Designing a nanobody against a Moraxella VRR-NUC domain

The surface this nanobody covers is a largely hydrophobic stretch of strand, flanked by two helices and bordered by a glycine-rich loop. It belongs to a VRR-NUC domain-containing protein from Moraxella. Every structure and every change in binding described here comes from computation, not measurement.

Target sequence: MKHQEDSEQMAIIKWAKWQKHGDGKLSDYLHHSPNGGKRHIATAKRFKAMGTLAGFPDLFLFIPKGGYHGLFVELKVKGGRTNDNQKTMIERLIKQGYMAVVCFGADDAIQAIKNYIGMGA

Starting nanobody: QVQLQESGGGLVQAGGSLRLSCAASGSTFSTSILGWYRQAPGKEREFVATINSGGRTNYADSVKGRFTISRDNAKNTVYLQMNSLKPEDTAVYYCAVWAPYITDPSHKSFYWGQGTQVTVSS

Predicted starting complex, target first:
Amino acid sequence: MKHQEDSEQMAIIKWAKWQKHGDGKLSDYLHHSPNGGKRHIATAKRFKAMGTLAGFPDLFLFIPKGGYHGLFVELKVKGGRTNDNQKTMIERLIKQGYMAVVCFGADDAIQAIKNYIGMGA
Amino acid sequence: QVQLQESGGGLVQAGGSLRLSCAASGSTFSTSILGWYRQAPGKEREFVATINSGGRTNYADSVKGRFTISRDNAKNTVYLQMNSLKPEDTAVYYCAVWAPYITDPSHKSFYWGQGTQVTVSS
């Protein structure tokens, strides 16, 4: 299950590496937040104490478009659900002037990124 | 699943006004980010205006002060009021919906409408 989501995320990054943006590539502006995986309880508590936020989206495109500060993508495989922490974080990000969406699989996420970039300056 | 239908386009003289409407079907409209885009012949599609679920709006510089986006969640409809129209506003106008909360993988996060033609004559 985690490997399937990781494969979809790698496909998004691989695609982004071939997309021109300014003098570089779109992948230079697309950050993966390592939010998941099993952790020892002590490690999880340390990360929370260091400010790791529950429900933070998997991908952040830090390119402003259409008056928005950037795009956050929460990536899901088929059958994945958005939990309350994820919904709260998405609402918070939208309120702060970001675009934020849940996407199922790499194709959905790539299309969301394309549509975001197409919003213009 | 979201289905979008634009209306209100047409031919208008420069300086005139039009109001575009986009009716959406689906259960997520009130939490969605709504927008208008346009594409003129020979040009790429460009951003016009967006409005989020809390009512925050953004406009392309070329339309600020002339265009107003609004939403009516009870009617599942987004509007674009276009005043002081110029020939440069001639384009096909598309509504768009960002659906940030989807629970069904057959649904997409982003939907385009079919488009409505706006032609501004000098």
């Amino acid at each position: 299950m985690k490997h399937q989501e990781d494969s979809e995320q790698m496909a998004i990054i691989k695609w982004a590496k071939w997309q021109k943006h300014g003098d570089g590539k779109l992948s230079d502006y697309l950050h993966h937040s390592p939010n998941g995986g099993k952790r020892h309880i002590a490690t999880a508590k340390r990360f929370k104490a260091m400010g790791t936020l529950a429900g933070f989206p998997d991908l952040f495109l830090f390119i402003p478009k259409g008056g928005y500060h950037g795009l956050f993508v929460e990536l899901k495989v088929k059958g994945g659900r958005t939990n309350d922490n994820q919904k709260t974080m998405i609402e918070r990000l939208i309120k702060q002037g970001y675009m934020a969406v849940v996407c199922f699989g790499a194709d959905d996420a790539i299309q969301a990124i394309k549509n975001y970039i197409g919003m213009g300056a | 699943q979201v289905q979008l239908q634009e209306s209100g386009g047409g031919l208008v003289q420069a300086g005139g006004s039009l109001r575009l409407s986009c009716a959406a079907s689906g259960s997520t409209f009130s939490t969605s980010i709504l927008g208008w885009y346009r594409q003129a012949p020979g040009k790429e599609r460009e951003f016009v205006a967006t409005i989020n679920s809390g009512g925050r709006t953004n406009y392309a510089d070329s339309v600020k002060g002339r265009f107003t986006i609004s939403r009516d969640n009870a009617k599942n409809t987004v509007y674009l009021q276009m005043n002081s129209l110029k020939p440069e506003d001639t384009a096909v106008y598309y509504c768009a919906v960002w659906a940030p909360y989807i629970t069904d993988p057959s649904h997409k996060s982003f939907y385009w409408g079919q488009g409505t033609q706006v032609t501004v004559s000098s």

Numbering runs sequentially along each chain, with no antibody scheme. The binder's CDR3 lies along the target strand from M99 to F104, while CDR2 and the framework meet the target's G66 to Y68 loop. Each step makes replacements in the template, the best design so far, and is compared with it. Replaced residues always belong to the binder.

Step 1, S106A, is predicted to leave binding steady. Neither serine nor alanine at this CDR3 position makes a lasting contact, so the hydroxyl appears dispensable. The template is unchanged.

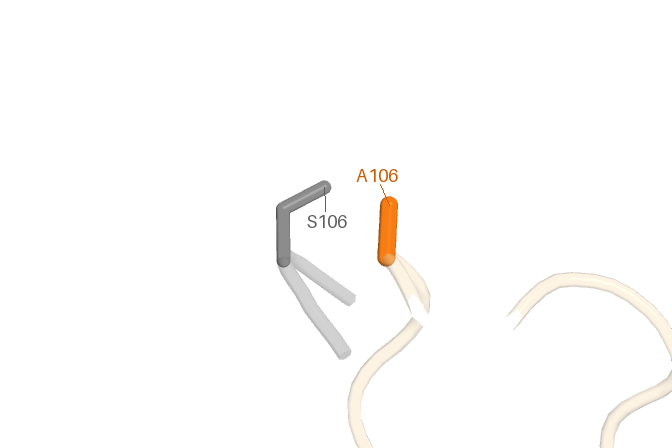
S106A, with no target residue near enough to draw; close-ups show old side chains in gray, new ones in orange and target residues in blue. Throughout, dashed lines are the polar contacts of just the one model drawn; the text goes by what most predictions agree on, which may be fewer bonds.

Step 2, N52L/F110L, is a predicted regression. In CDR2, N52 rests against target I94, whereas leucine meets target Y68. In CDR3, L110 still touches target N115. Elsewhere, binder Y101 gains target T82, but binder F47 and I102 lose target G66 and F104, respectively. Either replacement could be responsible, and both are dropped.

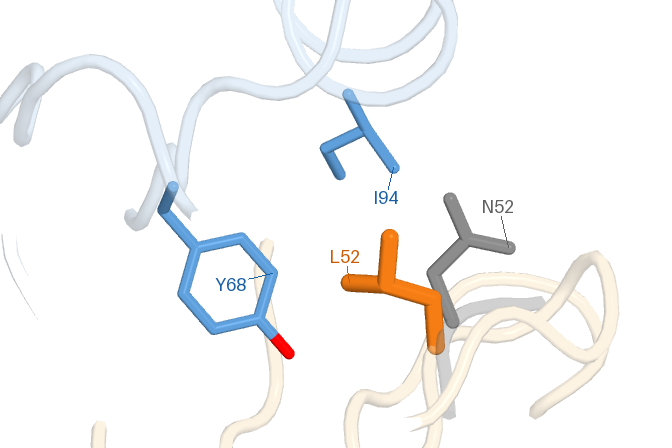
N52L beside target Y68 and I94.

Step 3, P100R/F110Y, is likely a setback. Binder P100, in CDR3, lies against target I94 and shares a backbone hydrogen bond with target V102. The variant cannot be placed reliably on the target, so its contacts are unknown. A long, charged arginine may suit this hydrophobic site poorly, but the tyrosine could also contribute. Neither is kept.

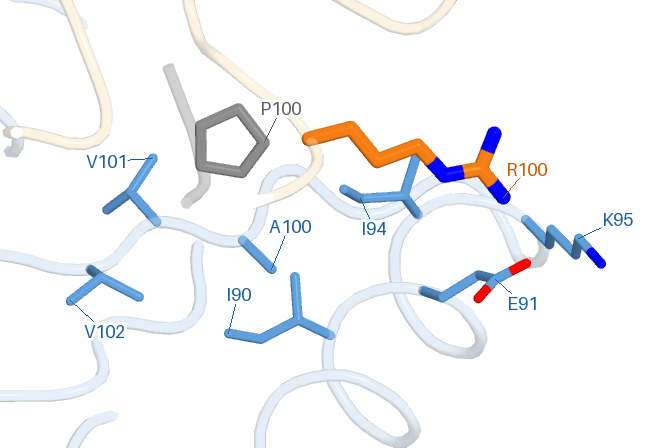
P100R among target I90, I94, V101 and V102.

For step 4, N58K/F110W, the model estimates diminished binding. In CDR2, N58 touches target G66 and G67, while lysine reaches only G67. The bulkier W110 retains target N115. These small contact changes do not tell us which replacement costs more, and the template stays.

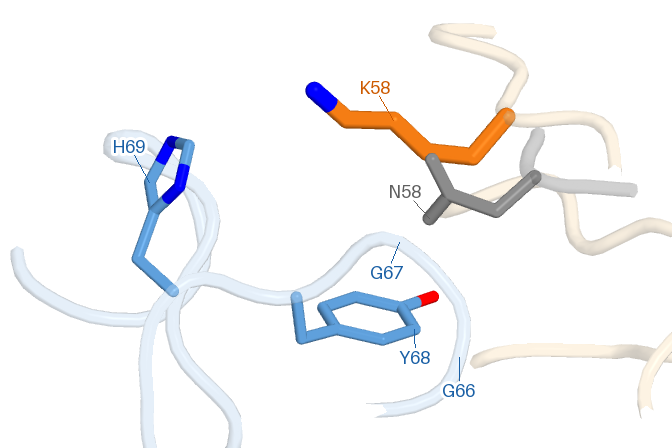
N58K by the target loop from G66 to H69.

In step 5, variant R56K behaves in the model much like the template. The CDR2 arginine donates a hydrogen bond to the backbone of target G67, and lysine finds no stable partner. That bond seems to add little, although the arginine remains in the template.

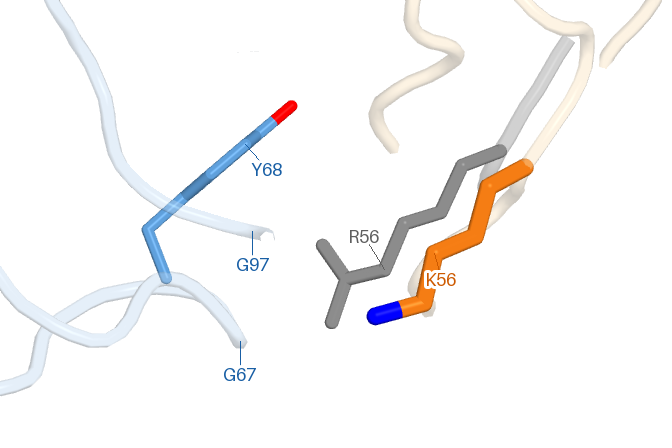
R56K near target G67, Y68 and G97.

Step 6, A99L, is predicted to improve binding. The CDR3 alanine has no lasting contact, and leucine only grazes target V101. Around it, binder W98 gains target M119, F47 trades target M119 for G67, T50 loses its hydrogen bond to target Y68, and N58 leaves target G66. The larger side chain may help indirectly by supporting the loop. A99L enters the template.

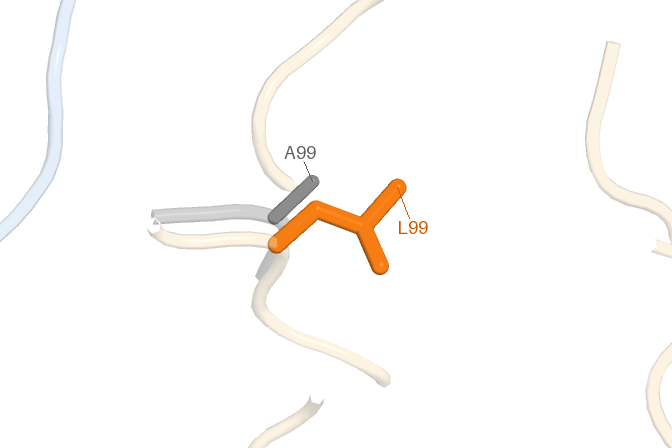
A99L, with no target residue close enough to show.

Step 7, P100T, falls behind the template in the prediction. Threonine keeps the contact with target I94 but loses the backbone hydrogen bond to target V102, and binder S109 leaves target V101. Proline's ring restricts the backbone and may hold CDR3 in a shape that fits the strand. Proline stays.

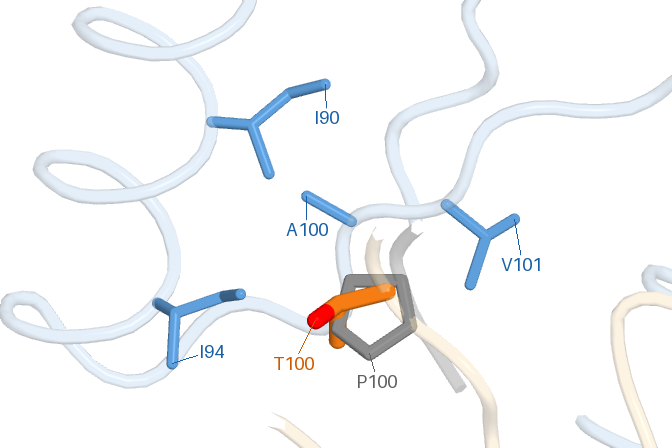
P100T facing target I90, I94, A100 and V101.

Step 8, L99F/P105Q, is likely an improvement. Phenylalanine, like leucine, only brushes target V101. Further along CDR3, P105 sits on target F104, whereas the longer, polar glutamine reaches target K78. Binder Y101 also stops packing against target E91. The step does not separate the two replacements, and both are carried forward.

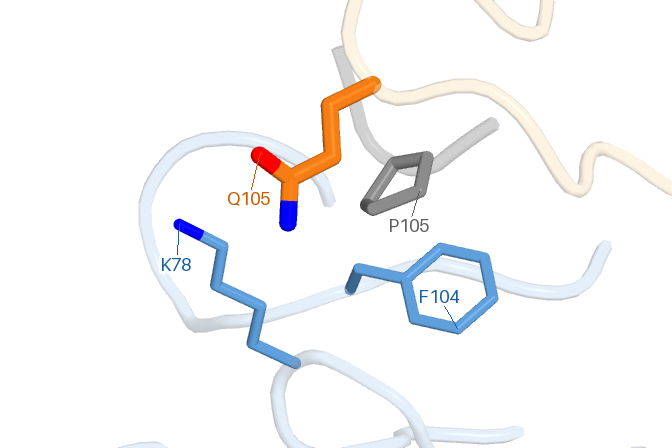
P105Q with target K78 and F104.

For step 9, W98F, the model estimates sharply diminished binding. This CDR3 tryptophan spans target Y68, M99, V101, N115, Y116 and M119, bridging loop, strand and helix. Phenylalanine touches only the strand, at target M99, A100 and V101, and binder I102 loses target F104. A single ring appears too small to fill this site, so tryptophan stays.

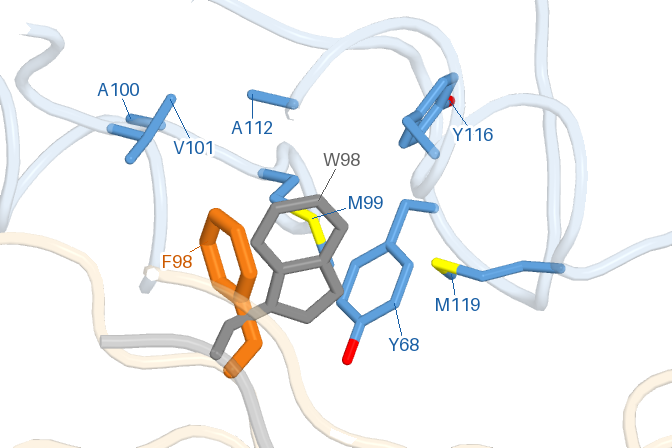
W98F amid target Y68, M99, V101, Y116 and M119.

In step 10, variant P100A/Y101D is modelled as a severely compromised binder. Alanine makes only glancing contacts and lacks the bond to target V102. Binder Y101 lies along target K87 and I90 and hydrogen-bonds to the K87 backbone, whereas aspartate holds on to nothing. The whole binder shifts, and framework Y37 loses target G66. Removing two rings plausibly loosens CDR3's grip on this helix, though their shares are unknown. Both replacements are discarded.

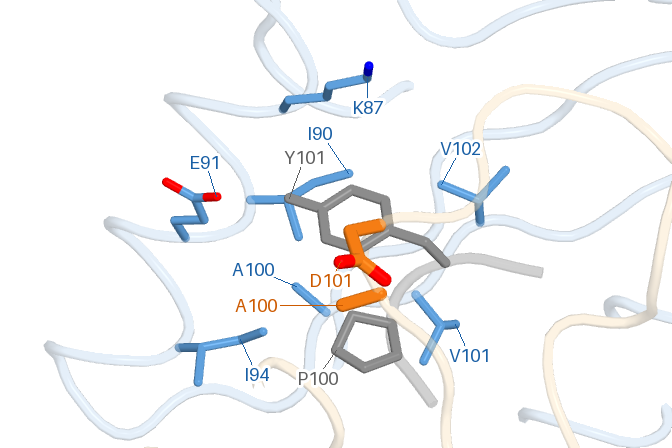
P100A/Y101D opposite target K87, I90, I94 and V102.

Step 11 applies P100T to the template carrying F99 and Q105, and predicted binding deteriorates greatly. Again target I94 stays in contact while the bond to target V102 disappears. Binder Y37 also loses target G66, and a new hydrogen bond from binder S109 to target D108 evidently does not compensate. The template keeps its proline.

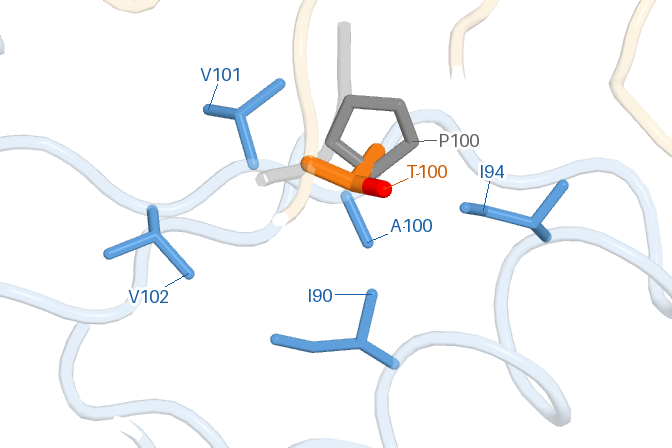
P100T alongside target I90, I94, V101 and V102.

Step 12, W98I/F110N, is a large predicted regression. It removes the tryptophan's broad footprint together with the ring that covers target N115 and M119, and the model finds no trustworthy placement. Step 9 suggests that shrinking position 98 could be enough, but the asparagine's part is unknown. Neither is adopted.

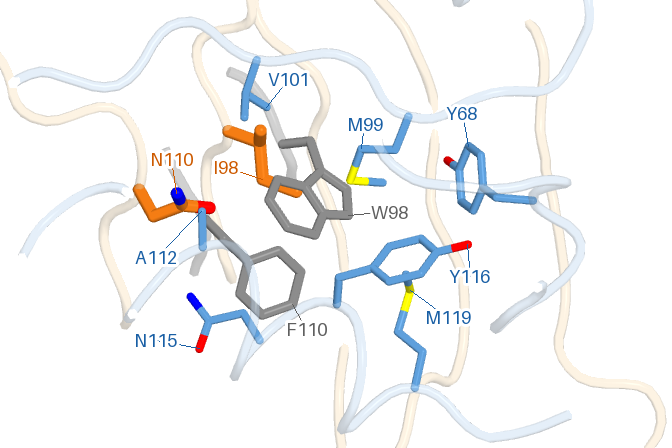
W98I/F110N near target Y68, M99, V101, N115, Y116 and M119.

Step 13, I33V/H107G, is likely a gain. In CDR1, valine keeps isoleucine's contacts with target Y68, I94 and M99 using one carbon fewer. At CDR3 position 107, neither residue has a lasting contact. Framework R45 gains a backbone hydrogen bond with target A121. Glycine may let the loop relax, or valine may fit more easily, but the contacts do not settle this. Both join the template.

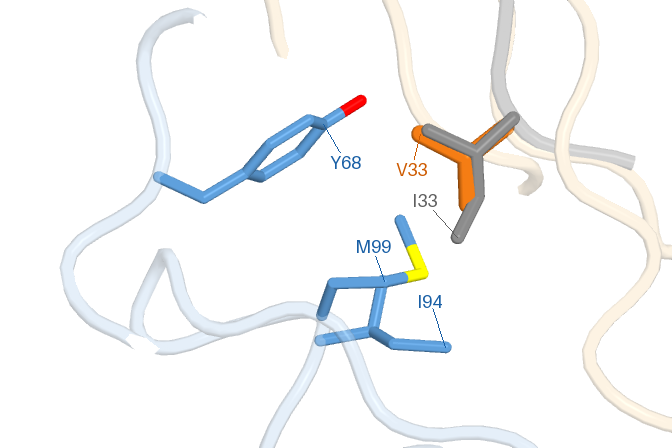
I33V against target Y68, I94 and M99.

For step 14, D104E/K108S, the model estimates essentially unchanged binding. Both positions lie in CDR3 and start without stable contacts. The longer glutamate reaches target K78 and F104 and hydrogen-bonds to the backbone of target G79. Serine skims target N115, while binder Y101 loses target T82. Extra contacts need not mean tighter predicted binding, and the template stands.

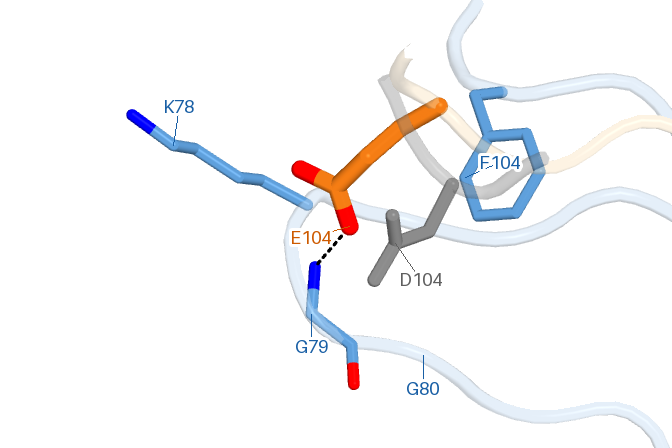
D104E beside target K78, G79, G80 and F104.

In step 15, variant P100T/K108S is modelled as a much weaker binder. Position 108 has no lasting contact before or after, and this time threonine keeps both target I94 and the bond to target V102. The contacts therefore do not explain the loss. Since P100T also sets the design back on its own, the likelier cause is the missing proline ring. Neither replacement is kept.

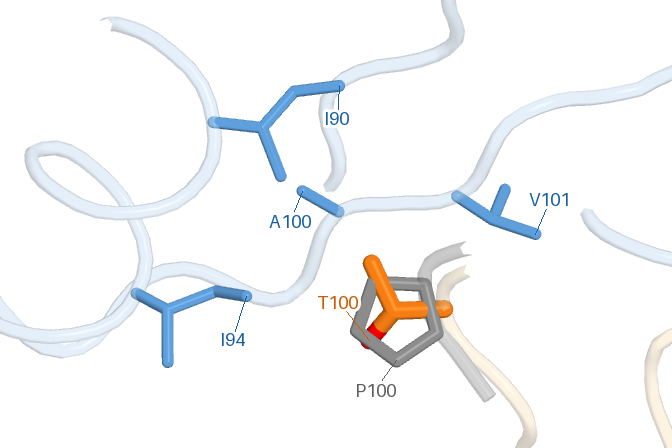
P100T next to target I90, I94, A100 and V101.

Step 16, F99L/K108S, leaves predicted binding about level. Leucine grazes target V101 as phenylalanine does, serine lightly touches target N115, and binder Y101 loses target T82. Either large hydrophobic residue seems acceptable at position 99. This hints that P105Q matters in step 8, though it is never tested alone. The template is unchanged.

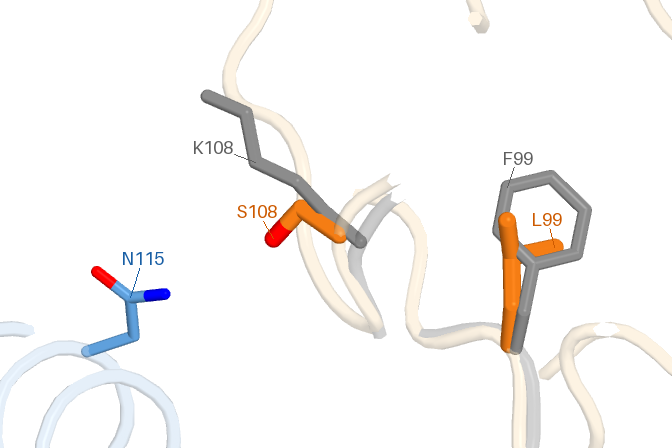
F99L/K108S with target N115.

The best design is the template from step 13, which carries I33V/A99F/P105Q/H107G. It has a confidently modelled interface and is predicted to bind far better than the starting nanobody.

Final nanobody: QVQLQESGGGLVQAGGSLRLSCAASGSTFSTSVLGWYRQAPGKEREFVATINSGGRTNYADSVKGRFTISRDNAKNTVYLQMNSLKPEDTAVYYCAVWFPYITDQSGKSFYWGQGTQVTVSS

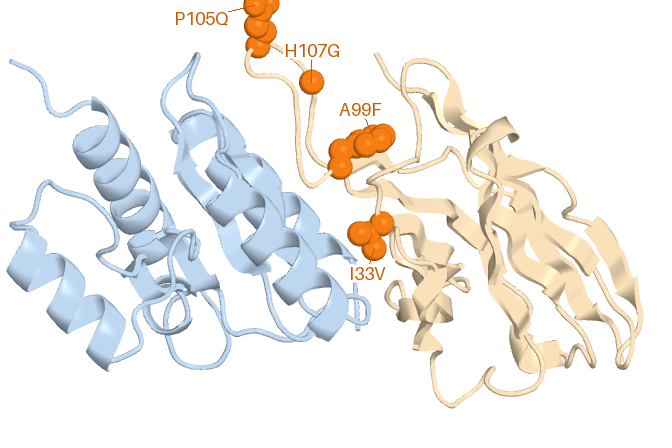
The final complex, with the target in pale blue, the binder in pale orange and the side chains that differ from the start as orange spheres.

For this target, the predictions favor a well-shaped hydrophobic CDR3 laid along the exposed strand. Binder position 98 calls for tryptophan, broad enough to reach from target Y68 across M99 and V101 to Y116 and M119. Position 100 calls for proline, against target I94 and bonded through its backbone to target V102. Between them, position 99 favors leucine or phenylalanine over alanine, despite making little contact.

Around this core, binder Y101 covers target K87 and I90, and F110 covers target N115 and M119. Both aromatics are worth keeping, though each is replaced only alongside another residue. Binder V33 supplies a compact hydrophobic contact with target Y68, I94 and M99, while framework Y37 and F47 meet the glycine-rich loop. Q105 and G107 each arrive in a favorable pair, and positions 56, 104, 106 and 108 appear more tolerant. Above all, the predictions argue against shrinking W98, replacing P100, or judging a replacement only by the contacts it adds.